# Design review of a nanobody against Zymomonas mobilis glucokinase

The starting design is a 122-residue nanobody (VHH) with no reliably predicted position on its target, glucokinase from Zymomonas mobilis (UniProt P21908). All structures and binding effects described here are computed, not measured.

Target sequence: MEIVAIDIGGTHARFSIAEVSNGRVLSLGEETTFKTAEHASLQLAWERFGEKLGRPLPRAAAIAWAGPVHGEVLKLTNNPWVLRPATLNEKLDIDTHVLINDFGAVAHAVAHMDSSYLDHICGPDEALPSDGVITILGPGTGLGVAHLLRTEGRYFVIETEGGHIDFAPLDRLEDKILARLRERFRRVSIERIISGPGLGNIYEALAAIEGVPFSLLDDIKLWQMALEGKDNLAEAALDRFCLSLGAIAGDLALAQGATSVVIGGGVGLRIASHLPESGFRQRFVSKGRFERVMSKIPVKLITYPQPGLLGAAAAYANKYSEVE

Starting design: EVQLVESGGRLVRTGGSLRLSCAASGRKMAGDAMGWFRQAPGKEREVVAAIGWGGFDTWHADFVKGRFTISRDNAKNTVYLQMNSLKPEDTAVYYCAAGSWFETLPSEYDYWGQGTQVTVSS

Structure prediction before any mutation:
């Protein structure tokens, strides 16, 4: 059956026709992107998408939403659209829908993703196990954390706010980084470190600890400078970013009994070539007496472009697999 | 595995100059503090210079101030010791070390190189 897959962020929304059957996503059509500021509502963008296709839209929708999905009224920063789940079917003239968090959509996509889109980072160079828990985390604007349980030919996604747990320092420099960040943020979550803006937070802390002046840099320029190796301090910040990412990925894997770990997010893609040469693996496996166990867990990176649309469609297929 | 490999140690005359290099491998060490130590025959290993992860915070022992300069290039995963105005008492095996913080004690460093011999003749 055909459905409309939608990925709604703060400034952009992406639409595609997906074909789903028997719990699977068979295809995704060409993506249409709208600027949310240019459309007064989801309903108007929906109608515009139908006009572009030149035919009636399917009576089913799958929506990945870049914020909390529980509540009567859903809003995002920098998005004028207001969603009311209880009236969504009526407003779009549809029979069924799913509404999931954007990182929950990433987890659904991983369950359906071809292995060619999962690049090896460390651990055994093997396909993801068919059974077990997959810990999924993705630095981006914030830090997304989800878990995926695969068992008996089925899967279940556990959405979490795991990016908001506390930053735990593991050496003297990180003690100083934490102390510096507490001056700016009363409680320092791991997201303050492991996110797009997190590189800037580390960079500022390192500059302060070394007693050097710094300019507040644009995140894009800072990331570019760190990745190109053009500044010692930016590279030190990137190294600390990767160390902390390894530490938290390992902690989450232990807490959930994971058999594999998957890194996603836009930041994950940007650091793909750096992770294997960084301290990521060392921190991931350094869990005391569990080091041997941790060393057997494959860590992969998502290279699939725009997994939100695939994940939304997968979530619909998973919920309504026997519809039609 | 982290490995630190020193190079550049050789015989030089008093007043000469020498540049030591320490190449790190196994992982990037940009987020680590680095140090140079030396050990002369019959003496304890002593700190010569140390440098922070960004390369801005440096420390030099009084006996080398104005003569030795520590630096680093994180893109090359390498730390350097420029040694000028060398004296016979600078004769020692020079070791590169890395750790999470740059202190003056060997116990603060987690990784060590095998050393490179510097000999300063009269």
């Amino acid at each position: 059956m055909e459905i409309v897959a939608i990925d709604i962020g703060g400034t952009h929304a992406r639409f595609s026709i997906a074909e789903v059957s028997n719990g699977r996503v068979l295809s995704l059509g060409e993506e249409t992107t709208f600027k949310t500021a240019e459309h007064a509502s989801l309903q108007l963008a929906w109608e515009r998408f139908g006009e572009k296709l030149g035919r009636p839209l399917p009576r089913a929708a799958a929506i990945a939403w870049a914020g909390p999905v529980h509540g009567e009224v859903l809003k995002l920063t920098n998005n004028p659209w207001v969603l009311r789940p209880a009236t969504l079917n009526e407003k779009l003239d549809i029979d069924t829908h799913v509404l999931i968090n954007d990182f929950g959509a990433v987890a659904h996509a991983v369950a359906h993703m071809d292995s060619s889109y999962l690049d090896h980072i460390c651990g055994p160079d093997e396909a993801l196990p068919s059974d077990g828990v997959i810990t999924i985390l993705g630095p981006g604007t914030g830090l997304g954390v989800a878990h995926l349980l695969r068992t008996e030919g089925r899967y279940f996604v556990i959405e979490t706010e795991g990016g908001h747990i506390d930053f735990a320092p593991l050496d003297r420099l990180e003690d100083k980084i934490l102390a510096r960040l507490r001056e700016r943020f009363r409680r320092v979550s791991i997201e303050r470190i492991i996110s797009g803006p997190g590189l800037g937070n580390i960079y500022e802390a390192l500059a302060a600890i070394e007693g050097v002046p710094f300019s507040l840099l644009d995140d894009i320029k800072l990331w570019q400078m760190a990745l190109e190796g053009k500044d010692n301090l930016a590279e030190a910040a990137l190294d600390r970013f990767c160390l902390s990412l390894g530490a938290i990925a390992g902690d989450l894997a232990l807490a959930q009994g994971a058999t594999s770990v998957v890194i996603g997010g836009g930041v994950g893609l940007r650091i793909a070539s750096h992770l294997p040469e960084s301290g990521f693996r060392q921190r991931f496996v350094s869990k005391g007496r569990f080091e041997r166990v941790m060393s057997k867990i494959p860590v992969k990176l998502i290279t699939y472009p725009q997994p939100g649309l695939l994940g939304a469609a997968a979530a619909y297929a998973n919920k309504y697999s026997e519809v039609e | 595995e982290v490995q630190l490999v020193e190079s550049g140690g050789r015989l030089v005359r008093t007043g000469g100059s020498l540049r030591l290099s320490c190449a790190a491998s196994g992982r990037k060490m940009a987020g680590d503090a680095m140090g140079w130590f030396r050990q002369a025959p019959g003496k304890e290993r002593e700190v010569v210079a140390a440098i922070g992860w960004g390369g801005f915070d440096t420390w030099h022992a009084d006996f080398v101030k104005g003569r030795f300069t520590i630096s680093r290039d994180n893109a090359k995963n390498t730390v350097y010791l420029q040694m000028n105005s060398l004296k016979p008492e600078d004769t020692a095996v020079y070791y590169c070390a890395a750790g999470s913080w740059f202190e003056t004690l060997p116990s603060e460093y987690d990784y060590w190189g095998q050393g490179t011999q510097v000999t300063v003749s009269s």

Residues are numbered sequentially along each chain, not by an antibody scheme. Every substitution is in the binder, and each variant is made from the current lead, the best design up to that point.

1. Given Gly31His + Trp53Ile, binding is expected to be diminished relative to the start. CDR1 gains a side chain at a flexible position, and CDR2 trades a large aromatic ring for a smaller, branched group. Neither design can be placed on the target with confidence, so contacts cannot explain the loss.

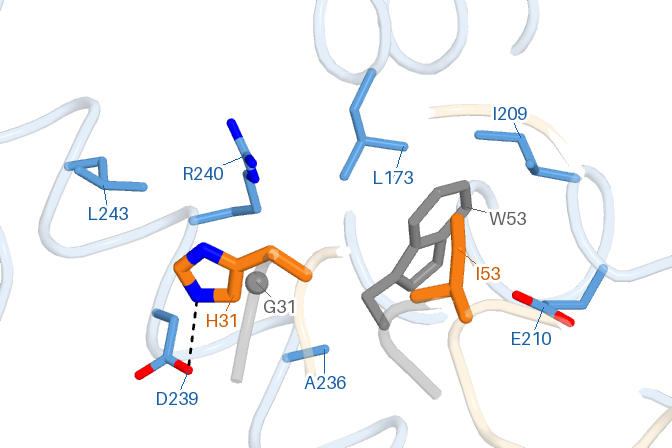
Trp53Ile and Gly31His near target Leu173, Ile209, Glu210, Asp239 and Arg240, with old side chains in gray, new ones in orange and target residues in blue. The close-ups each come from a single predicted structure, whose polar contacts are dashed; only those that persist from model to model count as bonds in the text.

2. Versus the current lead, Lys28Gln + Gly31His + Gly54Ile is predicted to be the weaker binder. It removes a positive charge and replaces glycines in CDR1 and CDR2, which may restrict the shapes those loops can take. Its position is again uncertain, and the substitutions are dropped.

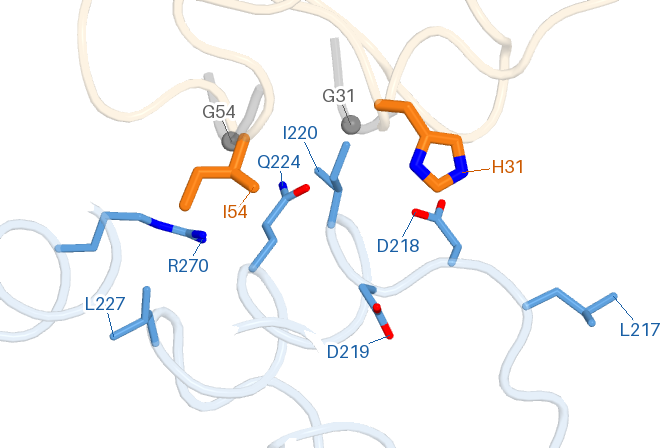
Gly31His and Gly54Ile, with the old binder overlaid on the new pose, beside target Leu217, Asp218, Asp219, Ile220 and Arg270.

3. Modelled binding strength for Arg27Leu + Gly54Trp + Phe56Met is lower than for the current lead. The new hydrophobic side chains bring no settled binding mode, so there are no dependable contacts to interpret. The starting design remains the lead.

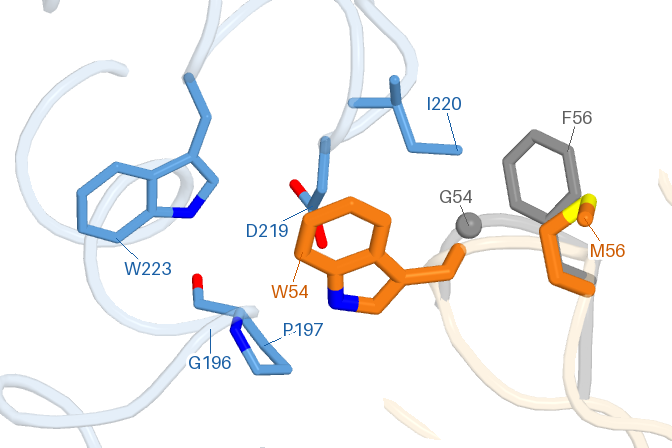
Gly54Trp and Phe56Met, with the old binder overlaid on the new pose, beside target Gly196, Pro197, Asp219, Ile220 and Trp223.

4. Against the current lead, Lys28Arg + Phe56Gly + Phe102Tyr wins on predicted binding by a wide margin. The nanobody now takes a defined position. In CDR1, Arg28 forms salt bridges with target Glu235 and Glu277, lying against the latter and hydrogen-bonding to it backbone to backbone. In CDR2, the Gly56 backbone bonds to target Glu210, which Tyr102 in CDR3 only grazes. Arginine's broad charged group may span the acidic pair better than lysine, and losing the ring at 56 may let CDR2 approach, but the effects cannot be separated. All three substitutions are carried forward.

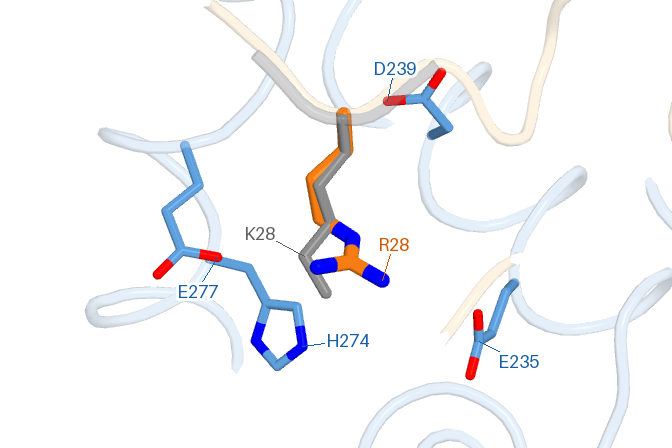
Lys28Arg with target Glu235, Asp239, His274 and Glu277.

5. Given Gly31Asn + Gly56Phe + Tyr102Phe, binding is expected to be greatly diminished. In the lead, the Gly31 backbone hydrogen-bonds to target Asp239 and Arg240, and the Gly56 backbone to target Glu210. The variant no longer has a reliable placement. Crowding at either glycine seems a likelier cause than losing the hydroxyl of the peripheral Tyr102, although none is tested alone.

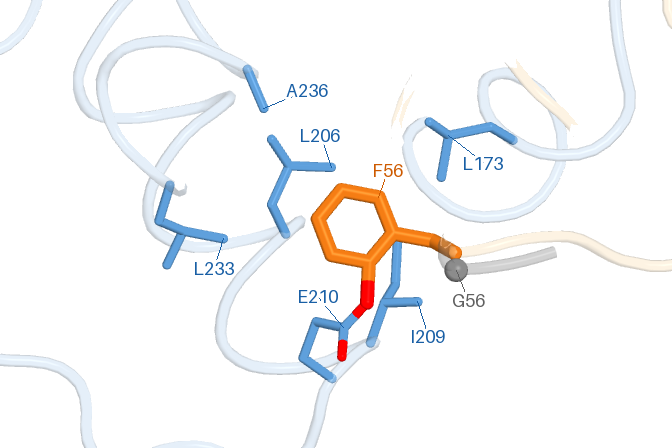
Gly56Phe, with the old binder overlaid on the new pose, among target Leu173, Leu206, Ile209, Glu210, Leu233 and Ala236.

6. Versus the current lead, Ala30Val + Gly56Phe + Tyr102Phe is predicted to be much the weaker binder. Binder Ala30 rests against target Glu235 and Asp239, where a branched valine may fit poorly, and the defined pose again disappears. This variant and the previous one both restore Phe56 and Phe102, which casts suspicion on that pair, but each also alters CDR1. The lead is unchanged.

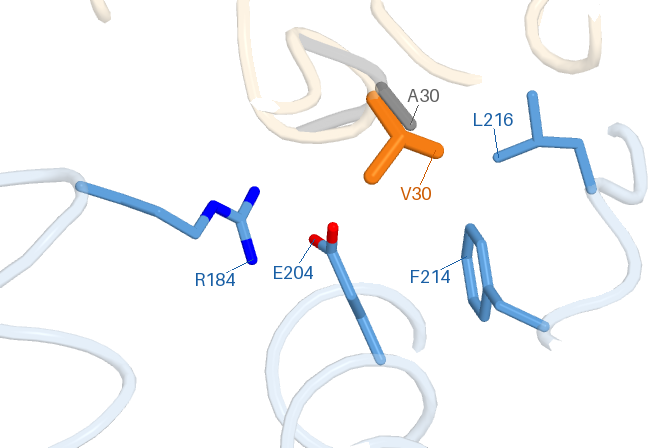
Ala30Val, with the old binder overlaid on the new pose, beside target Arg184, Glu204, Phe214 and Leu216.

7. Computed binding strength for Asp57Tyr is far higher than for the current lead. Old and new residues alike lie against target Glu210 and bond to it through the backbone, so the contacts alone do not explain the gain. A plausible reason is that neutral tyrosine relieves repulsion between CDR2 and the glutamate while offering it a broader surface. Tyr57 is carried forward.

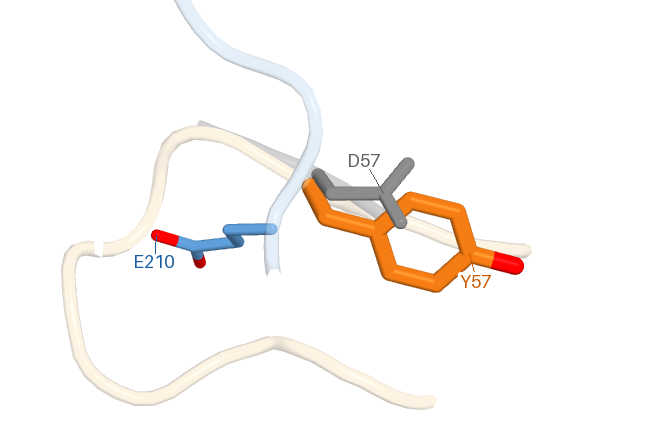
Asp57Tyr beside target Glu210.

8. Against the current lead, Asp32Phe + Trp53Asn loses heavily on predicted binding. Binder Trp53 sits in a largely hydrophobic patch formed by target Leu173, Leu206, Ile209, Glu210 and Ala236, and hydrogen-bonds to the backbone of Leu206. Asparagine offers only a backbone bond to target Glu210. Phe32 removes a negative charge near target Asp239 but finds no stable partner. Hydrogen bonds also vanish from binder Gly31 to target Asp239 and Arg240, and from binder Ser100 to target Arg172. Vacating the tryptophan's patch is the likeliest cause, and neither substitution is kept.

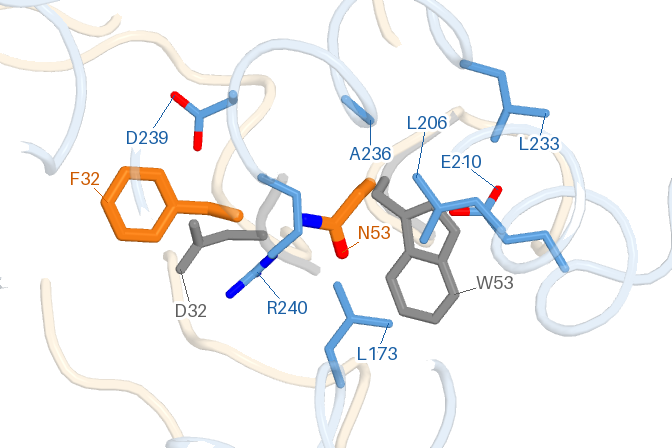
Trp53Asn and Asp32Phe with target Leu173, Leu206, Glu210, Ala236, Asp239 and Arg240.

9. Given Asp32Trp + Gly55Thr, binding is expected to be sharply diminished. Trp32 only brushes target Asp239, and Thr55 exchanges glycine's backbone bond to target Glu210 for contact with target Asn232. Binder Arg27, Asn74 and Glu108 gain contacts with target Ser278, Asn232 and Arg172, respectively, but binder Gly31 loses its backbone bonds and Trp53 its bond to target Leu206. This suggests that the added bulk shifts the loops out of their close fit. The lead stands.

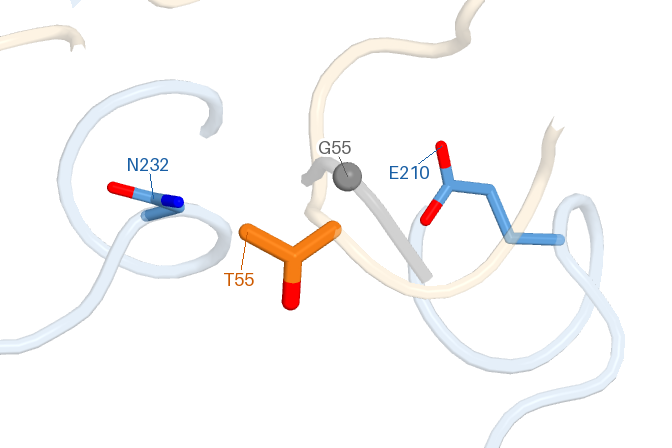
Gly55Thr with target Glu210 and Asn232.

10. Versus the current lead, Gly56Asn is predicted to be about as good a binder. Asparagine keeps the backbone bond to target Glu210 and adds contact with target Val212, while the backbone of binder Gly54 gains a bond to target Asn232. Position 56 therefore seems not to require glycine, though the extra contacts bring no clear benefit. The lead keeps Gly56.

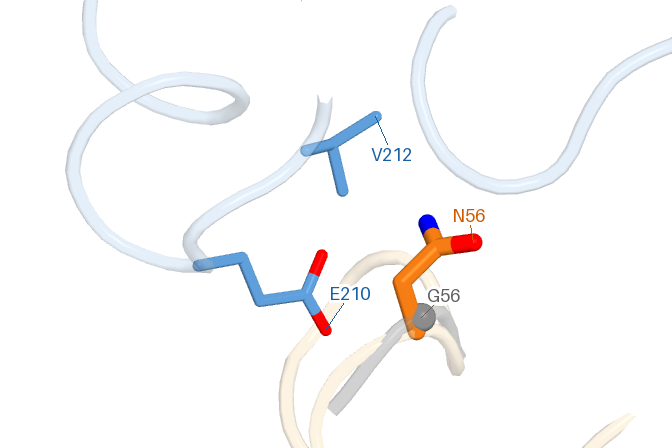
Gly56Asn with target Glu210 and Val212.

11. Modelled binding strength for Asp32Tyr + Gly52Ser is higher than for the current lead. Tyr32 replaces a carboxylate close to target Asp239 with a ring that rests on target Leu243. Where Gly52 hardly reaches target Glu210, serine sits against it and forms a hydrogen bond. Binder Trp53 also gains a bond to that glutamate, while the Gly55 and Tyr57 backbones lose theirs. Charge relief and the serine hydroxyl may both contribute, and the earlier losses with aromatics at 32 may owe more to their partner substitutions. Both changes are carried forward.

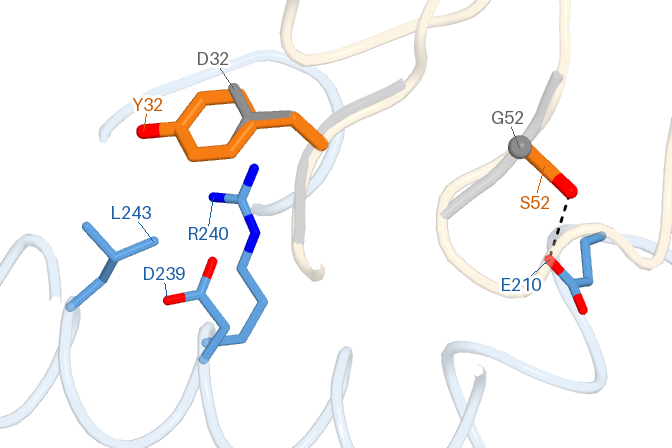
Asp32Tyr and Gly52Ser with target Glu210, Asp239, Arg240 and Leu243.

12. Against the current lead, Ser52His loses by a wide margin on computed binding. The hydroxyl that bonds to target Glu210 is gone, and the nanobody can no longer be placed with confidence. As the only substitution, histidine accounts for the loss, probably because its ring is too large for a space that accepts glycine or serine. Ser52 stays.

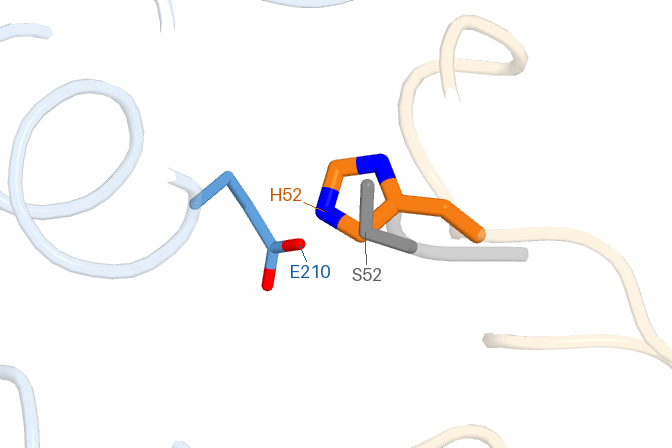
Ser52His beside target Glu210.

13. Given Arg27Leu + Gly31Tyr, much weaker binding is expected. In the lead, Arg27 lies along target Ser278 and Gly279 and hydrogen-bonds to target Gln282, a bond that leucine's side chain cannot make. Tyrosine adds bulk where the Gly31 backbone meets target Asp239 and Arg240. Either change could explain why the variant has no settled position, and neither is kept.

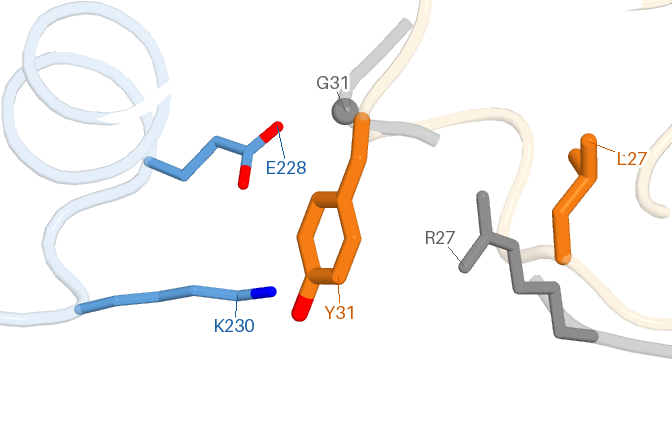
Gly31Tyr and Arg27Leu, with the old binder overlaid on the new pose, beside target Glu228 and Lys230.

14. Versus the current lead, Arg27Gln + Gly31Tyr + Ser100Leu is predicted to be a far weaker binder. Besides altering the same CDR1 positions, it replaces the small CDR3 serine that touches target Asp171 and bonds to the backbone of target Arg172. No reliable pose remains, even with a polar residue at 27. Every variant that replaces Gly31 fares worse, which suggests that glycine matters there, although it is never changed alone. The lead is retained.

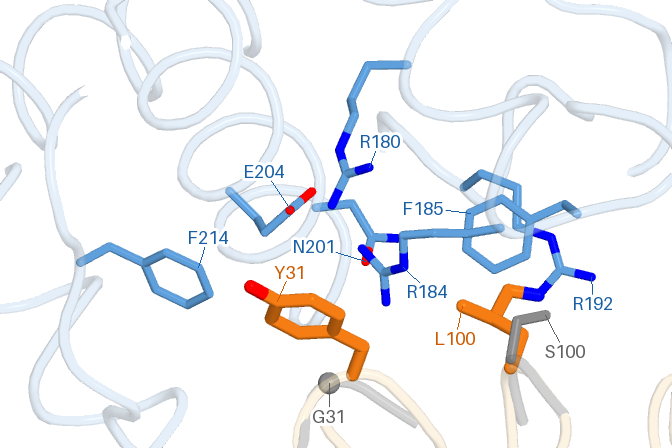
Gly31Tyr and Ser100Leu, with the old binder overlaid on the new pose, beside target Arg180, Arg184, Phe185, Glu204 and Phe214.

The best design overall is variant 11, which carries Lys28Arg + Asp32Tyr + Gly52Ser + Phe56Gly + Asp57Tyr + Phe102Tyr. It has a confidently modelled interface and is predicted to bind far better than the start.

Final design: EVQLVESGGRLVRTGGSLRLSCAASGRRMAGYAMGWFRQAPGKEREVVAAISWGGGYTWHADFVKGRFTISRDNAKNTVYLQMNSLKPEDTAVYYCAAGSWYETLPSEYDYWGQGTQVTVSS

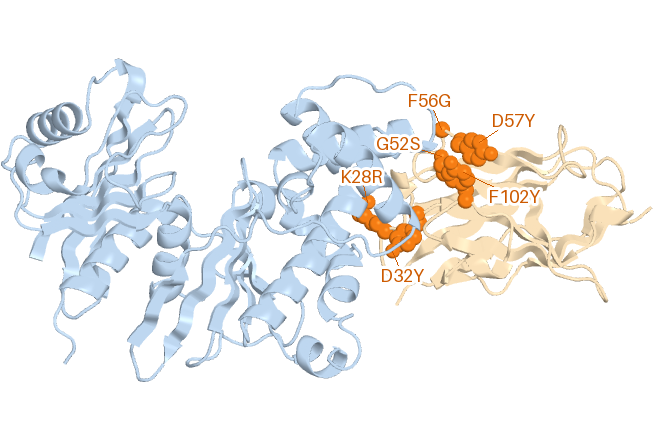
The whole final complex, with the target in pale blue, the binder in pale orange and side chains that differ from the start as orange spheres.

The predictions favor a binder that fills this target's hydrophobic patch and complements the acidic residues around it. In CDR2, that means a large aromatic, Trp53, against target Leu173, Leu206, Ile209 and Ala236. Target Glu210 is best met by a small hydrogen-bonding residue at 52, close backbone approach at 54 and 56, and tyrosine in place of aspartate at 57. In CDR1, the preferred set is Arg27 by target Gln282, Arg28 at target Glu235 and Glu277, small residues at 30 and 31, and Tyr32 on target Leu243.

CDR3 completes the modelled interface, with Ser100 at target Asp171 and Arg172, Trp101 against target Arg172, Leu173, Lys176 and Ile209, and Glu103 in a salt bridge with target Arg172. Framework Arg72, Asn74 and Ala75 add hydrogen bonds around target Asn232 and Glu235. Of these binder residues only Ser100 is varied, so their value is inferred mainly from the structure.

The predictions argue most directly against an acid at binder position 57 and a bulky ring at 52. With less certainty, because the substitutions come in combination, they also disfavor an acid at 32, added bulk at 31 or 55, phenylalanine at 56, and the loss of Arg27 or Trp53.